The binder covers a largely helical surface of an HxlR family transcriptional regulator from the bacterial candidate phyla. Leucines, isoleucines and a tryptophan line this surface, with lysine, arginine and asparagine side chains alongside them.

Target sequence: MKKNKCPLQEFCNELGGKWNLVILWHLTEEQTGFNDLKKTIGPISAKVLSEKLKSLKKNRLITRKTLRGNPPHVKYELTKKGQSLLPIIKILHDWGDKNL

Starting binder, a 68-residue minibinder: MDELVRSYLSLQREIRRYFREAARKGGNSEDLRELHRMAMSWALDLFIAVAEKRGLSPEEAFEIVERQ

Nothing here is measured in a laboratory: the structures and the effect of every change are computed.

At the outset, the binder's first helix lies along the target's Ser84 to Trp95, with binder Leu4, Ser7 and Leu11 gathered around that tryptophan. Its second helix runs from the target's Arg60 and Lys81 to Asn99 and Leu100. Each step makes several swaps in the parent sequence, the best design so far, and is compared with it.

## Step 1: Positions 47 and 53

For F47M and K53N, both in helix 2, the prediction is that binding stays about level. Binder Phe47 only grazes the target's Trp95, whereas flexible Met47 settles against it, as does binder Tyr8. Position 53 trades a glancing contact with target Leu100 for packing on target Phe11. The added contacts bring no clear benefit, and the parent sequence stays.

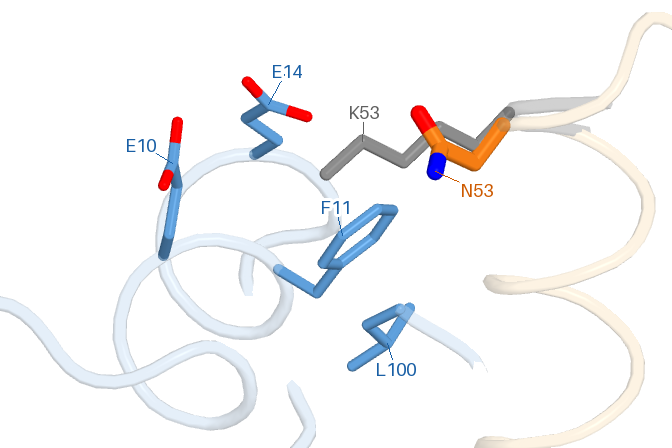
K53N near target Phe11 and Leu100, with the old side chain gray, the new one orange and the target's residues blue. Throughout, dashed lines are the polar contacts of just the one model drawn; some don't hold up in repeat predictions, and the text doesn't count them.

## Step 2: Positions 14, 18, 34 and 49

E14M, Y18R, E34M and A49G leave the predicted complex about as stable as before. In helix 1, Met14 packs on target Ile91. Arg18 loses the tyrosine's hydrogen bond to the target's Ser84 backbone but still lies on Pro87 and Ile88, and adds Ile91. In helix 2, uncharged Met34 gives up a salt bridge to target Lys81, while position 49 remains peripheral. Gains and losses may cancel; nothing is kept.

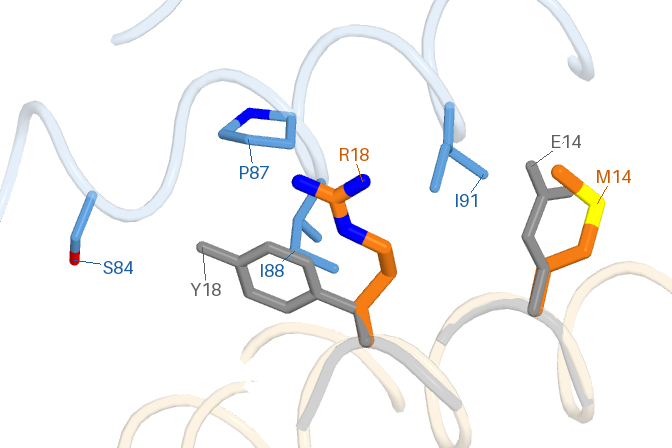
Y18R and E14M beside target Ser84, Pro87, Ile88 and Ile91.

## Step 3: Positions 8, 14, 15 and 19

Against the parent sequence, Y8R, E14R, I15R and F19Y are predicted to bind far more weakly. The variant has no reliable placement, so only the old contacts can guide us. Binder Ile15 and Phe19 pack on target Ile88, while Tyr8 and Glu14 skim the target's Trp95 and Ile91. Three new arginines on helix 1 probably bring too much charge to this oily surface. The set is dropped.

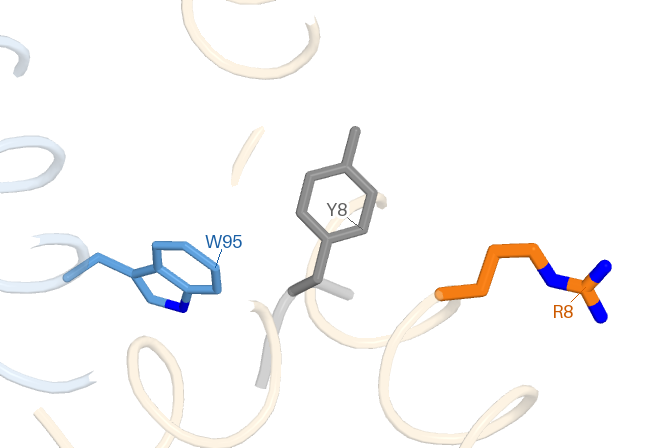
Y8R near target Trp95, with the variant laid onto the earlier design's pose.

## Step 4: Positions 11, 39, 46 and 47

The call for L11Y, A39E, L46V and F47W is a steep fall in predicted binding, again without a dependable pose. In the parent sequence, Leu11 of helix 1 and Leu46 of helix 2 both pack on the target's Leu92 and Trp95. Tyrosine and tryptophan could crowd this patch, valine could fall short of it, and Glu39 would put a charge near target Ile88 and Leu92. None is retained.

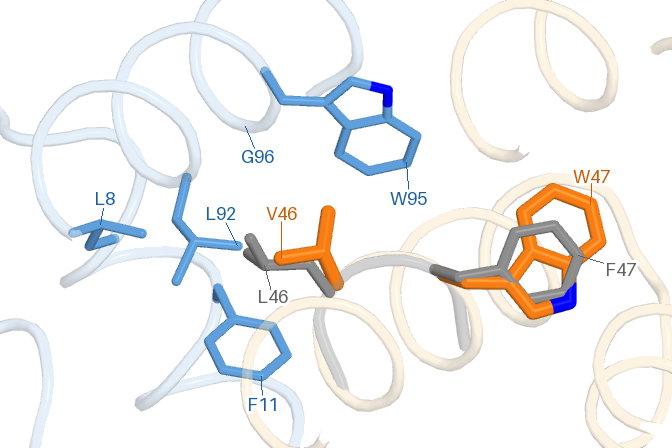
L46V and F47W near target Leu92 and Trp95, with the variant laid onto the earlier design's pose.

## Step 5: Positions 6, 34, 42 and 53

R6Q, E34Q, W42R and K53Q stabilize the modelled complex. The binder shifts, and its helix 2 makes new contacts. Gln34 replaces the salt bridge with hydrogen bonds to the target's Asn59 and Lys81, and packs on its Leu15. Where Trp42 meets target Asn20, Leu21, Leu24, Leu85 and Leu92, Arg42 lies along Lys18, Leu21 and Leu92. Its slender stem may allow a better seating than the rigid ring does.

Binder Gln53 now packs on target Leu100 and binder Met38 on target Leu61, while position 6 in helix 1 stays clear of the interface. No single swap can be credited, and all four enter the parent sequence.

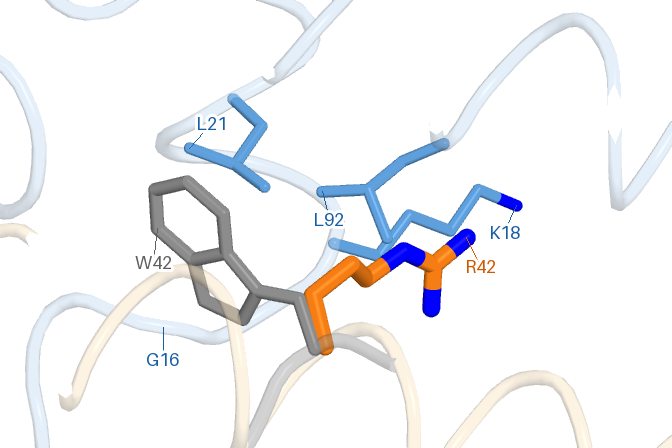
W42R among target Lys18, Leu21 and Leu92, with the old binder laid onto the new pose.

## Step 6: Positions 34, 40, 50 and 52

Q34E, M40L, V50A and E52A, all in helix 2, give weaker predicted binding than the parent sequence. Glu34 touches target Phe11 but makes neither of the glutamine's hydrogen bonds, and Leu40 loses the methionine's contact with Phe11. Ala50 still meets the target's Trp95 and Asn99 but, shorter than valine, misses Leu100. Position 52 makes no lasting contact. Several small losses may add up, and the swaps are discarded.

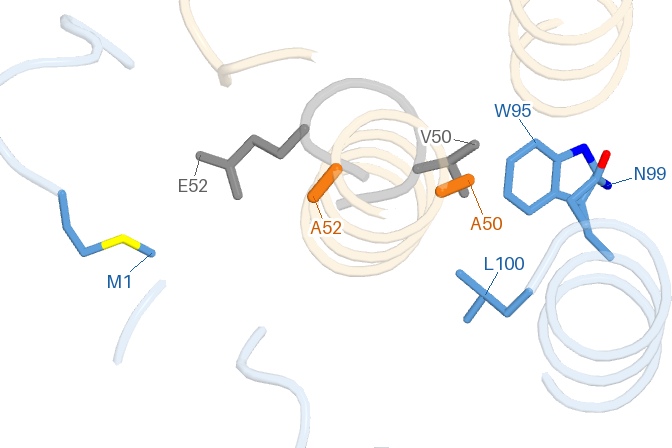
V50A and E52A, shown with target Trp95, Asn99 and Leu100.

## Step 7: Positions 35 and 52

With L35V and E52L in helix 2, predicted binding is sharply down. Binder Leu35 spans the target's Lys81 and Leu85, but Val35 reaches only Leu85. Valine is shorter and less favorable in a helix, which makes it the likelier cause, since neither residue at 52 holds a contact with the target. The parent sequence stands.

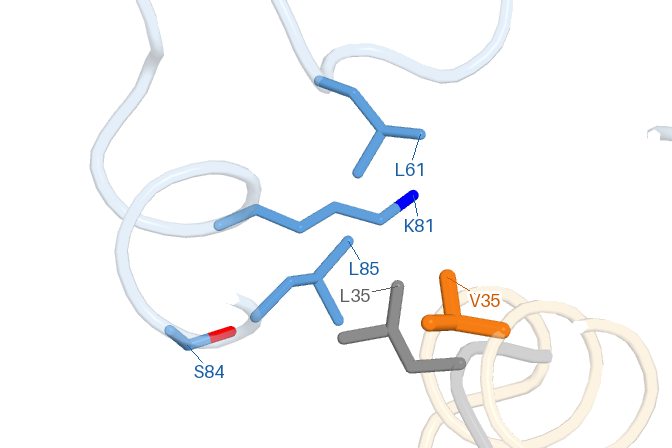
L35V beside target Leu61, Lys81, Ser84 and Leu85.

## Step 8: Positions 18 and 19

Y18M and F19Y, neighbors in helix 1, greatly destabilize the predicted complex. Met18 packs on the target's Pro87, Ile88 and Ile91 but cannot hydrogen-bond to Ser84, and Tyr19 loses the phenylalanine's hold on Ile88. The binder shifts, breaking the links from its Asp31 to target Arg60 and from its Gln34 to target Asn59.

Step 2 loses the Ser84 bond without a net penalty, so suspicion falls on the added hydroxyl at 19, or on methionine itself at 18. Both are dropped.

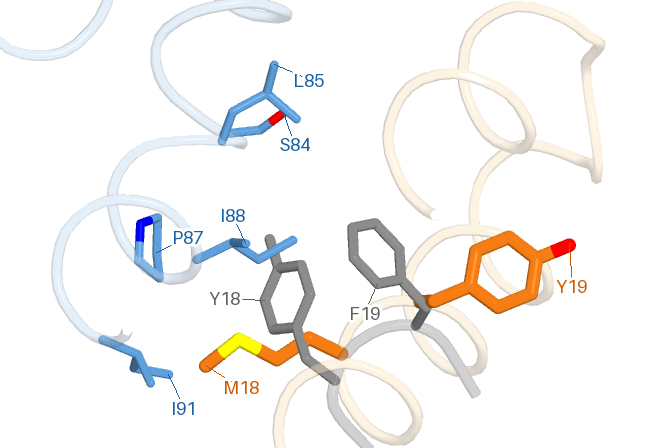
Y18M and F19Y near target Ser84, Pro87, Ile88 and Ile91.

## Step 9: Positions 46 and 53

Compared with the parent sequence, L46M and Q53W in helix 2 are far weaker in the prediction. Met46 retains the leucine's contacts with target Leu92 and Trp95, while bulky Trp53 merely brushes the Leu100 that glutamine rests against. These modest changes do not account for so large a drop. Neither swap is kept.

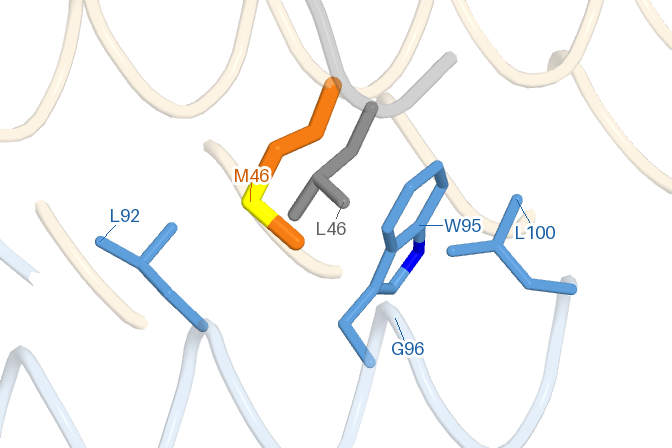
L46M beside target Leu92, Trp95, Gly96 and Leu100.

## Step 10: Positions 31, 37, 41 and 52

The call for D31F, R37H, S41A and E52A, all in helix 2, is much lower predicted binding. Binder Asp31 forms salt bridges with the target's Arg60 and Lys81; Phe31 cannot, and packs on Leu85 instead. His37 loses a contact with target Asn13, Ala41 lacks the hydroxyl that bonds to the target's Phe11 backbone, and position 52 stays uninvolved.

The binder moves, and its Gln34 loses both hydrogen bonds. Removing the acid from a basic patch plausibly starts this unraveling. The set is rejected.

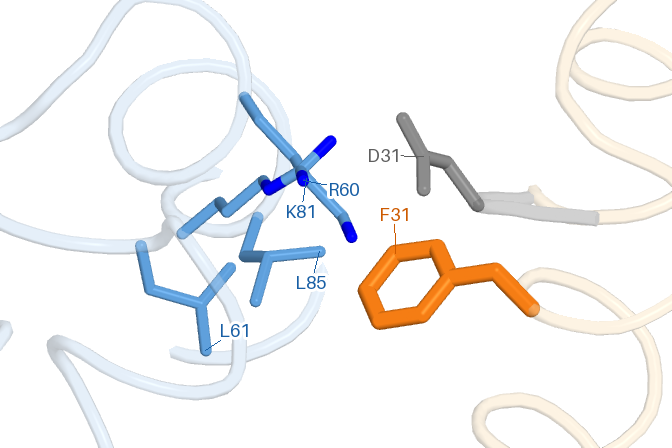
D31F among target Arg60, Leu61, Lys81 and Leu85.

## Step 11: Positions 14, 35, 40 and 66

E14Q, L35H, M40R and E66K strongly destabilize the modelled complex. Gln14 still packs on target Ile91, but His35, like valine earlier, keeps target Leu85 and loses Lys81. Arg40 lets go of target Phe11, and Lys66 in helix 3 of target Leu8. Binder Asp31 also loses its bridge to Arg60, and Gln34 its hydrogen bonds, suggesting that Leu35 helps seat these polar neighbors. The parent sequence is unchanged.

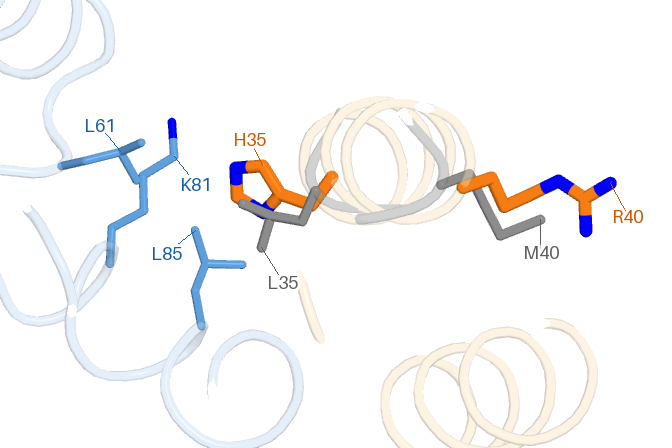
L35H and M40R, shown with target Leu61, Lys81 and Leu85, with the old binder laid onto the new pose.

## Step 12: Positions 8 and 11

Set against the parent sequence, Y8D and L11N in helix 1 are expected to bind far more weakly. No trustworthy pose emerges. Binder Leu11 normally covers the target's Leu92 and Trp95, with Tyr8 at the fringe of the tryptophan. Two short polar side chains would probably leave this greasy patch poorly covered, and both are discarded.

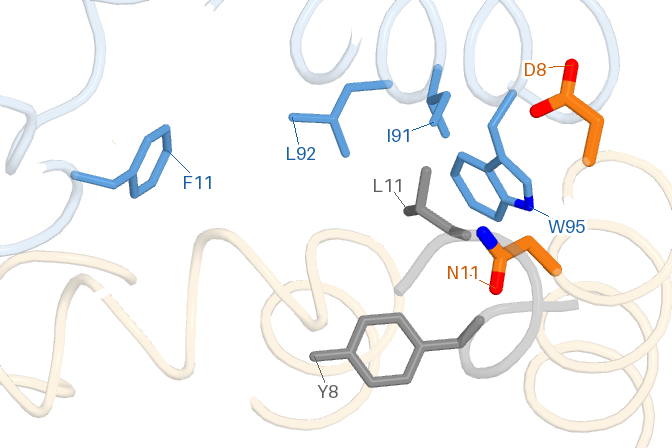
L11N and Y8D near target Ile91, Leu92 and Trp95.

## Step 13: Positions 12 and 62

For Q12V and F62M, predicted binding is up. In the parent sequence, Gln12 of helix 1 grazes target Phe11 and Phe62 of helix 3 packs on target Pro7. Neither replacement holds a lasting contact, so the contacts do not explain the gain; packing within the binder is one possibility. Both swaps join the parent sequence.

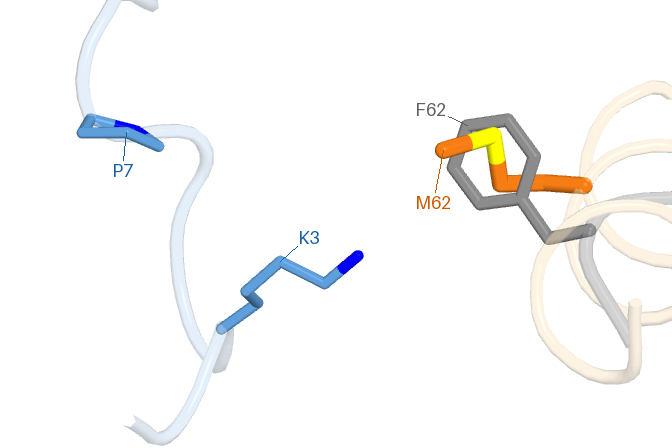
F62M, shown with target Lys3 and Pro7.

## Step 14: Positions 8, 14, 37 and 53

Y8P, E14Y, R37K and Q53M severely destabilize the predicted complex, leaving its geometry uncertain. Binder Glu14 and Gln53 normally pack on target Ile91 and Leu100 respectively, and Arg37 now has no stable partner. Proline lacks the backbone hydrogen a helix needs, so Pro8 may distort helix 1 just where it meets target Trp95. Nothing is carried forward.

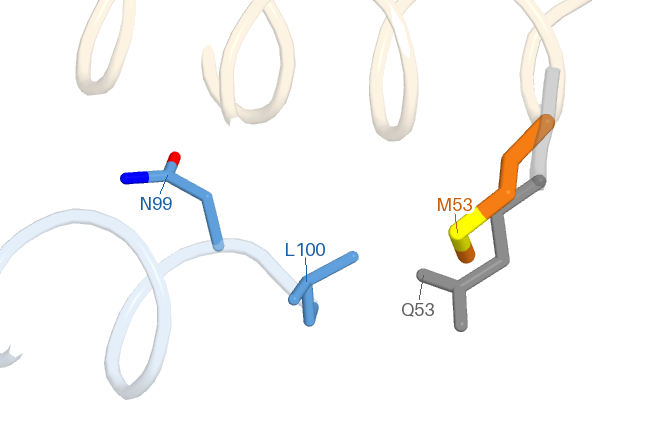
Q53M near target Asn99 and Leu100, with the variant laid onto the earlier design's pose.

## Step 15: Positions 37 and 48

R37G and I48L are predicted to be roughly equivalent to the parent sequence. Neither of these helix 2 positions engages the target consistently, before or after, which may be why even glycine is tolerated at 37. The parent sequence is retained.

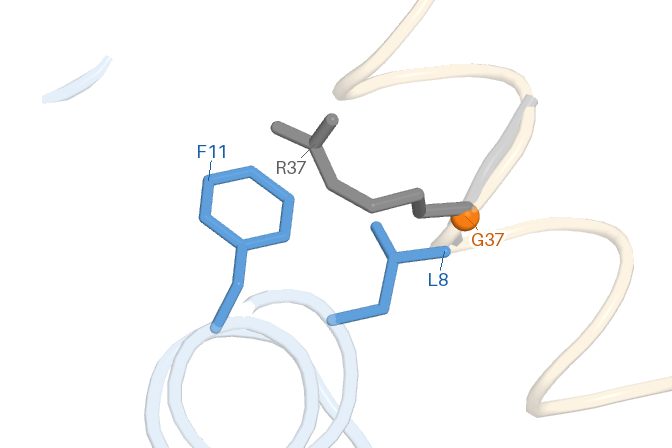
R37G, shown with target Leu8 and Phe11.

## Step 16: Positions 37 and 42

The call for R37K and R42K in helix 2 is that predicted binding goes down. Position 37 remains off the target. Lys42 keeps target Leu21 and Leu92 but loses the arginine's contact with Lys18. Since charge is conserved, arginine's reach and flat tip at 42 may be what matters. The swaps are dropped.

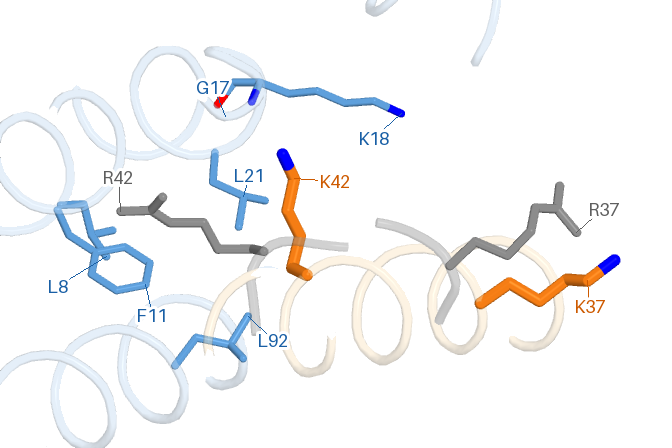
R42K and R37K, shown with target Lys18, Leu21 and Leu92.

## Step 17: Positions 37, 48, 53 and 60

R37A, I48L, Q53K and E60R leave the modelled complex essentially as stable as before. Ala37 touches target Phe11, and Lys53 exchanges packing on target Leu100 for a hydrogen bond to its backbone. Binder Leu48, and Arg60 in the binder's third helix, make no lasting contacts. The exchange appears even, and the parent sequence stays.

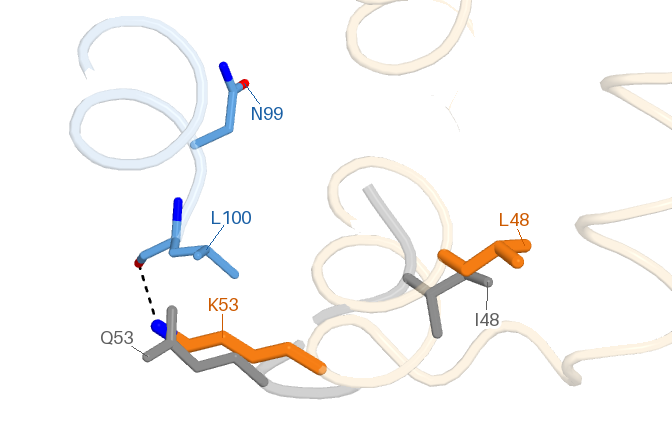
Q53K and I48L, shown with target Asn99 and Leu100.

## The resulting design

The best design is that of step 13, carrying R6Q, Q12V, E34Q, W42R, K53Q and F62M. Its interface is modelled with confidence, and it is predicted to bind far better than the start.

Final sequence: MDELVQSYLSLVREIRRYFREAARKGGNSEDLRQLHRMAMSRALDLFIAVAEQRGLSPEEAMEIVERQ

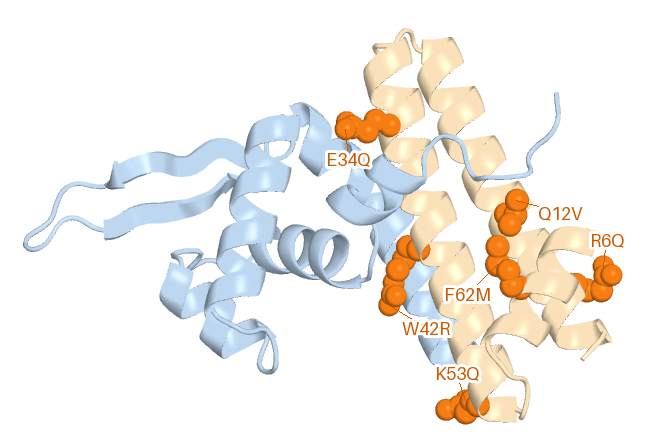
The whole final complex, with the target pale blue, the binder pale orange and the side chains that differ from the start as orange spheres.

## What the target wants

Because swaps come in groups, preferences at single positions are inferences. The predictions favor a nonpolar cover for the target's Leu92 and Trp95, built from binder Leu4, Leu11, Leu46 and Val50, with Ser7 hydrogen-bonding to the tryptophan. Binder Tyr18 and Phe19 extend this cover over target Pro87 and Ile88, and Arg54 bonds to the target's Asn99 backbone.

Around the target's Asn59, Arg60 and Lys81, they favor an acid at binder position 31 and a glutamine at 34, supported by leucine at 35 and methionine at 38. At 42 they favor arginine, which reaches across target Lys18, Leu21 and Leu92. Positions 37 and 48 are more forgiving, and 53 accepts glutamine or lysine.

The predictions argue against crowding helix 1 with positive charge or interrupting it with proline, replacing the leucines at 11, 35 and 46, adding a hydroxyl at 19, and removing the acid at 31.